Q: A lone tryptophan sits on the β-sheet of small ribosomal subunit protein bS6 from Bacillota. How does this nanobody meet that surface?

Target: MKKYEVLYILANNLDEAAKEAQIAKYEAIVTNAGGEVTTTKWGVKKLAYPINFKSEGYYVLTEFTANADLPLEIERQMRIAKDEVLRFMIVAKD

Starting nanobody: QVQLVESGGGLVQPGRSLRLSCAASGYTLGGQVVAWYRQAPGKQRELVASILSSGITLYADSVKGRFTISRDNGKNTVYLQMNSLKPEDTAVYYCNVRLYGYWGQGTQVTVSS

Folding the sequences together gives this model.
């Protein structure tokens, strides 16, 4: 398995339960595939420029191990969740 | 055999600066998420700053604008520049590679007149 990180921004107008549900969803994708996962909730931060007319977002960093197909599935799920996930960036670690 | 060693702590007056170092051996910090945490007496450990493999830096609101995290891959070292120090910054500071749970021993920072 290879190491990855994803930094993603949740819409801040989501309540706490909805934010936790999004986080749990992506963690479960990793754990169900047999990977390790660690999530750091950075919280509300100002965006450098507005996204969907929002000036703030809830920043989450998730580090994980996976086979190469899994980051593509996480990316697909985040793209589908466009009302919840404002932006994401997945990076392979060495 | 992985070892993270923090250094650069000390006793300083309010308003002064310190630069902490986290040097690694047996592990390459380049391309990793590295974080600084701190723990004051009687308080829970709190996240202070992180530098992501992409070079993105993130900070706790309490230190944003005063602290700067950086990385020197040539020295396999991550730094925390702490400016405008306040008494509430007094804590033991730890560096960490979160995914595999690598922690240093910590370095004491005391801000007092």
């Amino acid at each position: 398995m290879k190491k990855y990180e994803v930094l993603y921004i949740l819409a801040n107008n989501l309540d706490e339960a909805a934010k936790e549900a999004q986080i749990a969803k992506y963690e479960a994708i990793v754990t169900n595939a047999g990977g390790e996962v660690t999530t750091t909730k950075w919280g509300v931060k100002k965006l450098a420029y507005p996204i969907n007319f929002k000036s703030e977002g809830y920043y989450v960093l998730t580090e994980f191990t996976a086979n190469a197909d899994l980051p593509l599935e996480i990316e697909r799920q985040m793209r589908i969740a466009k009302d919840e996930v404002l932006r994401f960036m997945i990076v392979a670690k060495d | 055999q992985v070892q993270l060693v923090e250094s650069g702590g000390g006793l300083v007056q309010p308003g002064r600066s310190l630069r902490l170092s986290c040097a690694a051996s047996g592990y390459t910090l380049g391309g990793q998420v590295v974080a600084w945490y701190r723990q004051a007496p009687g308080k829970q450990r709190e996240l202070v700053a992180s530098i992501l493999s992409s070079g993105i830096t993130l900070y706790a609101d309490s230190v944003k604008g005063r602290f700067t995290i950086s990385r020197d891959n040539g020295k396999n070292t991550v730094y925390l520049q702490m400016n405008s120090l306040k008494p509430e910054d007094t804590a033991v500071y730890y560096c960490n590679v979160r995914l595999y749970g690598y922690w240093g021993q910590g370095t004491q920072v005391t801000v007092s007149s």

A: All structures and binding effects here are computed, not measured. Numbering runs sequentially along each chain, without an antibody scheme. Binder L47, S50 and L58 surround that tryptophan, W42. The binder's V33, L52 and I56 cover a patch around target L7 and L61, and its S53 hydrogen-bonds to target E5. CDR3 reaches target K3, T38, T40 and E63.

Q: With that design as the reference, how would you characterise L52->I?

A: Predicted binding is impaired. In CDR2, L52 rests against target E5, L7 and L61, whereas the variant cannot be placed reliably. Isoleucine is similarly hydrophobic, so its branching near the backbone may be the problem.

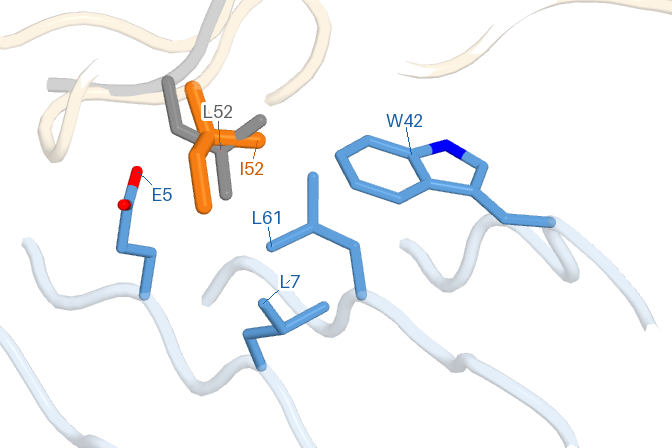
L52->I with target E5, L7, W42 and L61, showing the old side chain in gray, the new in orange and target residues in blue. These views use one predicted model apiece and draw its polar contacts as dashes; only those that persist from model to model count as bonds in the text.

Q: Does the nanobody bind better with G31->K + Y100->N?

A: Yes, it is predicted to, and this becomes the reference. In CDR3, N100 hydrogen-bonds to target K3, where tyrosine only packs, and binder L99 gains contact with K3. Position 31 in CDR1 stays peripheral. An amide plausibly suits the lysine, but neither mutation is isolated.

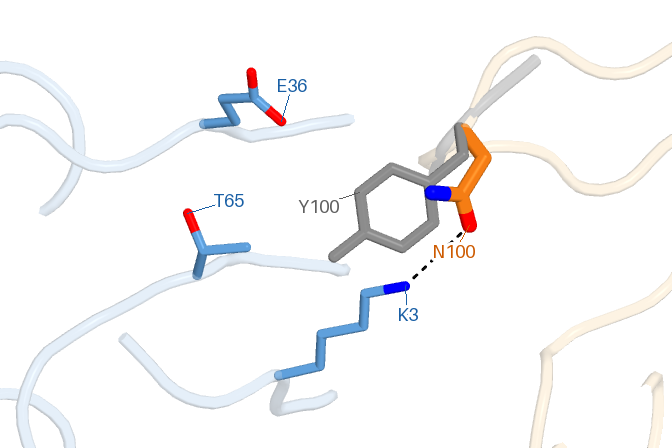
Y100->N with target K3, E36 and T65.

Q: What is the verdict on R98->K: tighter, looser or the same?

A: Tighter, as modelled, so K98 is carried forward. The CDR3 arginine hydrogen-bonds to target T40 and touches E63. Lysine instead lies against T38 and bonds to the T39 backbone, while binder L99 also reaches T38. The slimmer tip may fit this strand better.

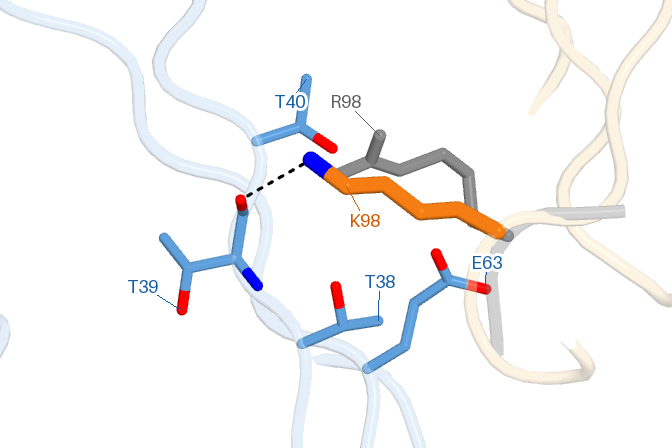
R98->K with target T38, T39, T40 and E63.

Q: How does K31->L affect binding strength?

A: Computed strength decreases. Lysine grazes target A92 and K93, leucine grazes only K93, and binder L52 gains contact with target E5. These small shifts do not explain the loss.

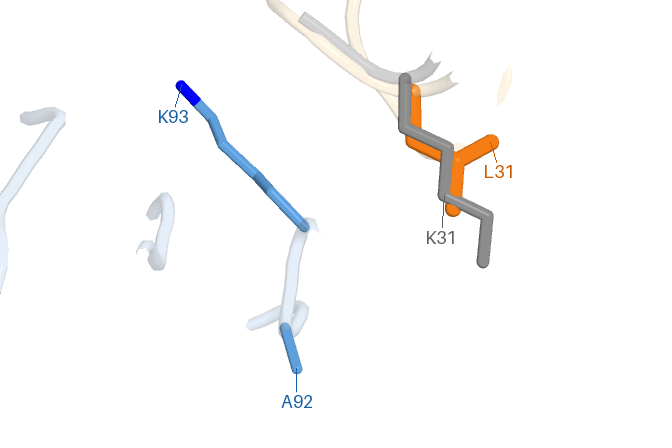
K31->L with target A92 and K93.

Q: In which direction does V33->Q move binding?

A: Downward, in the prediction. This CDR1 position still touches target L61 and E63, and binder S53 and S54 gain contacts with target E5, but binder L99 leaves target T38. The longer side chain may shift how the nanobody sits.

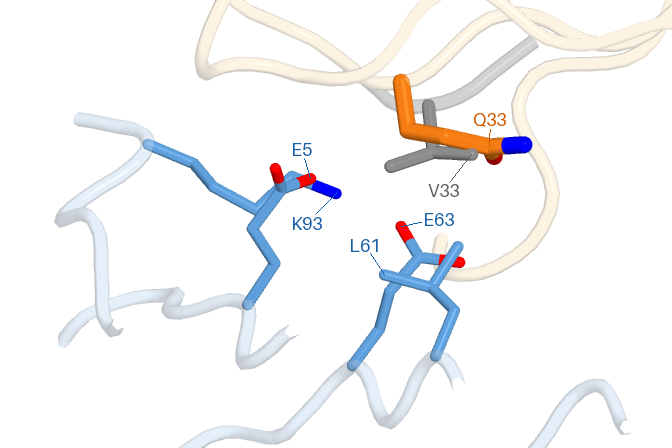
V33->Q with target E5, L61, E63 and K93.

Q: Is L52->K an upgrade or a downgrade?

A: A large predicted downgrade. Leucine covers target L7 and L61, and with lysine no dependable arrangement emerges. Burying a charge against those hydrophobic residues is probably costly.

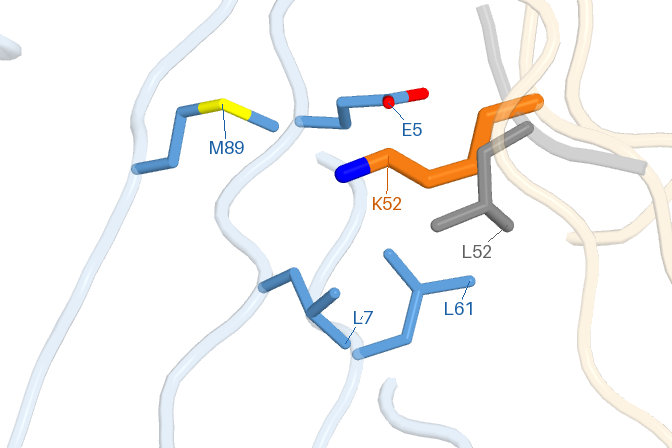
L52->K laid onto the reference pose, with target E5, L7, L61 and M89.

Q: What is the outcome of K31->E + L99->F?

A: Modelled binding is impaired. Position 31 still only brushes target K93. In CDR3, phenylalanine keeps leucine's contacts with target T38 and E63 and adds E36, V37, F64 and T65. A wider footprint is thus no guarantee of improvement, though either mutation could be responsible.

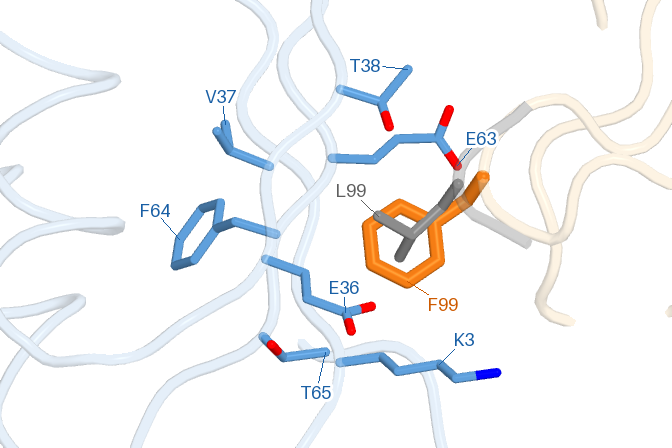
L99->F with target K3, E36, V37, T38, E63, F64 and T65.

Q: Is binding better with Q32->F + Y59->G?

A: No, it is expected to be far worse. Binder position 32 stays marginal near target K3 and K93, and glycine keeps tyrosine's backbone hydrogen bond to target K45. Binder K98 loses target T38, while binder L52 gains target E5. Glycine might loosen CDR2, but the contacts settle little.

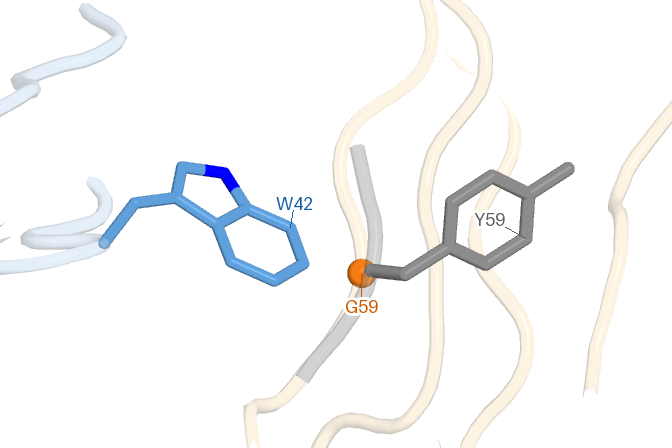
Binder Y59->G with target W42.

Q: Tighter, looser or the same with S50->I + L58->Q?

A: Much looser, by prediction. Both original CDR2 residues lie against target W42, with L58 also reaching target K45, and the variant has no trustworthy placement. Added bulk at 50 or polarity at 58 could disturb the fit around the ring.

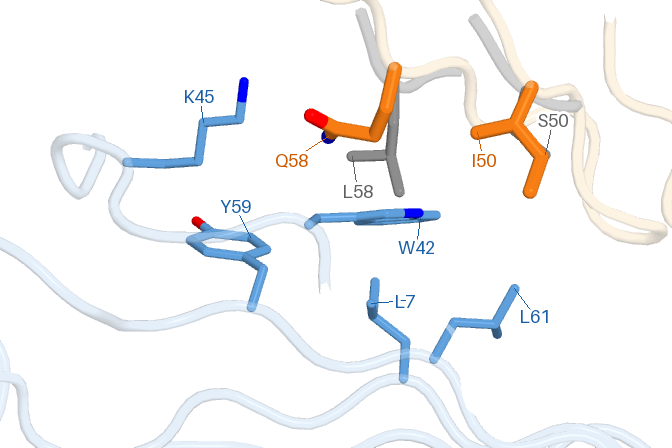
S50->I + L58->Q with target L7, W42, K45, Y59 and L61.

Q: What is the impact of S50->F alone?

A: Predicted binding strength falls sharply. Serine tucks beside target W42, while phenylalanine leaves the docking uncertain. There is probably too little room for a second ring.

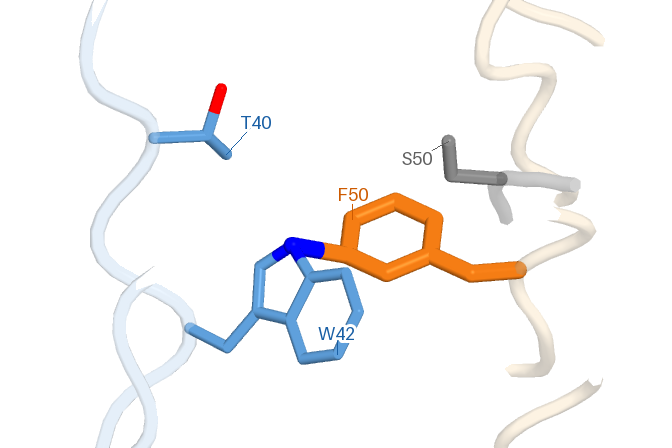
S50->F with target T40 and W42.

Q: Which way does binding go with Q32->R + L99->I?

A: Steeply downward, as computed. In the reference, Q32 skims target K3 and K93, and L99 rests on target T38 and E63. The variant finds no convincing position. Repulsion between arginine and those lysines, or isoleucine's different shape, could contribute.

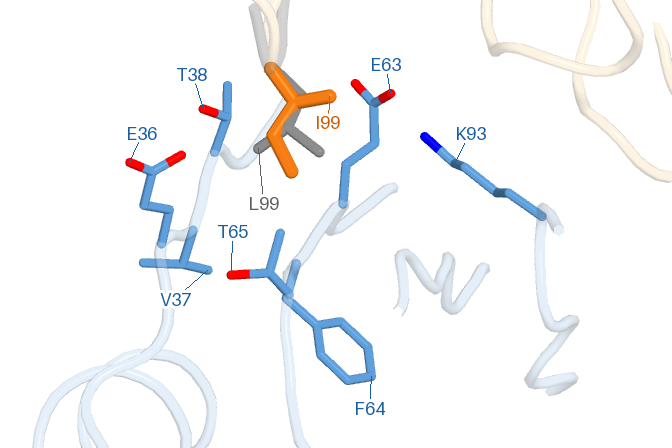
L99->I with target E36, V37, T38, E63, F64, T65 and K93.

Q: Does L58->F count as an upgrade or a downgrade?

A: A major downgrade in the model. Leucine touches target W42 and K45. Phenylalanine keeps W42 but trades K45 for target L7 and Y59, and binder S50 gains a hydrogen bond to W42. Despite the additions, the rigid ring may fit this corner poorly.

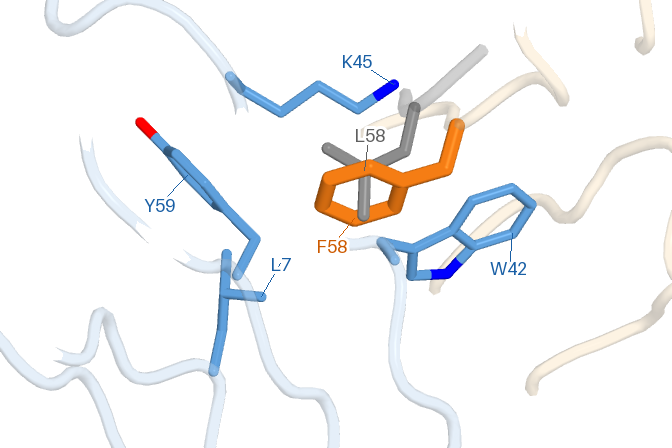
L58->F with target L7, W42, K45 and Y59.

Q: How would you describe the result of Y27->F + I56->T?

A: Impaired binding is predicted. In CDR1, position 27 loses its faint touch on target K3. In CDR2, isoleucine sits against target L7, whereas threonine merely grazes L7 and M89. Reduced hydrophobic cover is a plausible cause, though the pair is not separated.

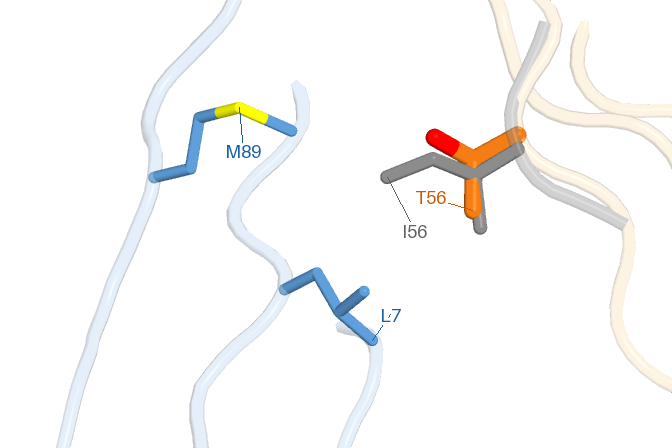
I56->T with target L7 and M89.

Q: Does S53->D give better binding?

A: No, far worse in the prediction. Serine hydrogen-bonds to target E5 through both backbone and side chain, and the variant cannot be docked with confidence. Aspartate lacks the hydroxyl donor and probably repels the glutamate.

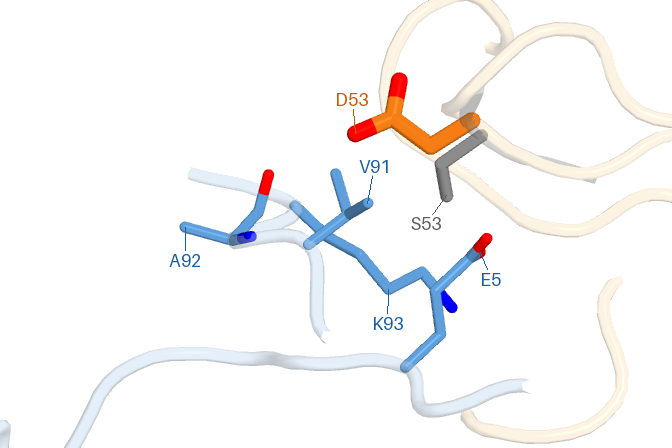
S53->D with target E5, V91, A92 and K93.

Q: What is the verdict on K31->G + V33->T?

A: Much tighter, as predicted, making this the reference. Valine packs against target L61 and E63; threonine keeps E63 and hydrogen-bonds to target E5 and K93. Binder S53 also gains a bond to K93 and packing against E5, while the restored G31 remains peripheral. A hydroxyl on a valine-sized residue seems to suit these charged neighbours, although its share is not isolated.

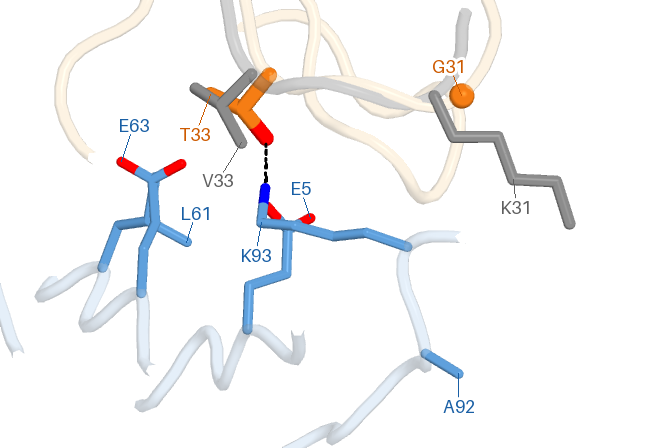
K31->G + V33->T with target E5, L61, E63, A92 and K93.

Q: What does G31->Y + S50->A do to binding strength?

A: Expected strength drops greatly. G31 scarcely meets target K93 and S50 adjoins target W42, but the variant's placement is unresolved. Either the bulky tyrosine or the missing serine hydroxyl might be responsible.

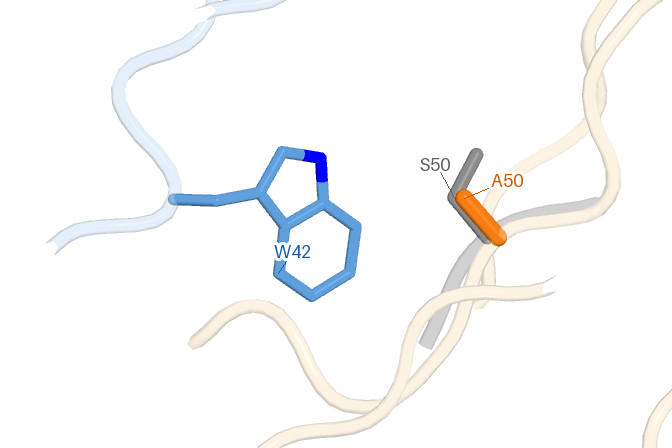
S50->A with target W42.

Q: And the direction of change for G31->Y + Y59->T?

A: Far downward in modelled binding. Y31 makes no stable contact, and T59 retains the backbone bond to target K45. Binder T33 and S53 lose their bonds to target K93, and binder K98 loses its bond to target T39. This suggests an indirect disturbance from either mutation or both.

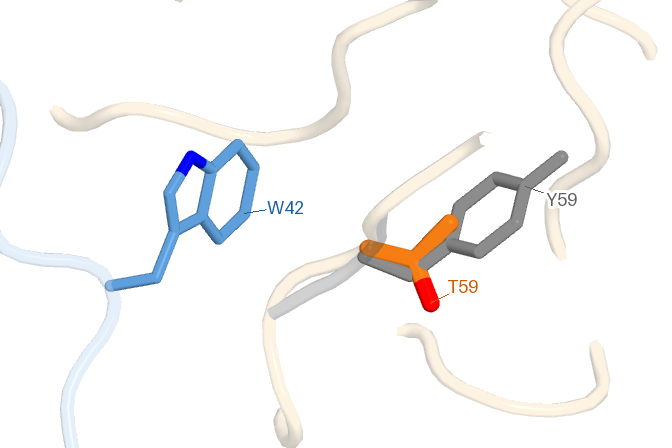
Binder Y59->T with target W42.

Q: Which design comes out best overall?

A: The one carrying V33->T + R98->K + Y100->N, which has a confidently modelled interface and is predicted to bind far better than the start.

Its sequence: QVQLVESGGGLVQPGRSLRLSCAASGYTLGGQTVAWYRQAPGKQRELVASILSSGITLYADSVKGRFTISRDNGKNTVYLQMNSLKPEDTAVYYCNVKLNGYWGQGTQVTVSS

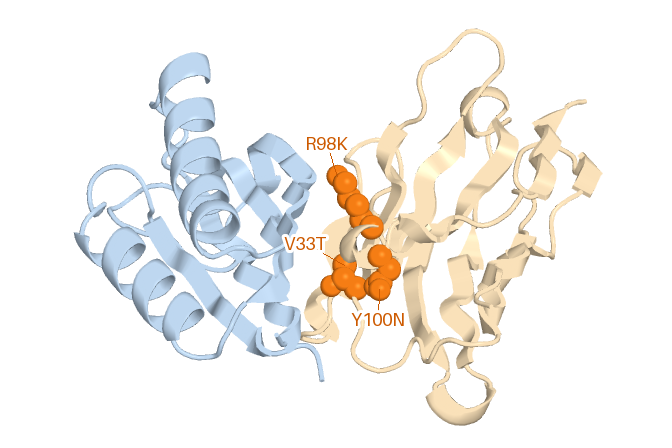
The final complex, with the target pale blue, the binder pale orange and side chains that differ from the start as orange spheres.

Q: What does this target want from a binder?

A: The predictions favor a closely fitted hydrophobic centre. Binder L47, S50 and L58 surround target W42, with serine at 50 and leucine at 58 each much preferred to phenylalanine. Binder L52 and I56 cover target L7, L61 and M89, and even isoleucine is a poorer choice at 52.

Around that centre they favor hydrogen-bonding side chains: small hydroxyl residues at binder 33 and 53 for target E5 and K93, lysine at 98 for target T39 and T40, and asparagine at 100 for target K3. Binder L99 packs beside target T38 and E63, while target K45 pairs with the binder's Y59 backbone and forms a salt bridge with its framework D61. Support for T33, N100 and keeping I56, Y59 and L99 comes from paired mutations, so it is less certain.

The predictions argue against lysine at binder 52, aspartate at 53 and glutamine at 33, and against choosing large rings simply because they touch more of the target.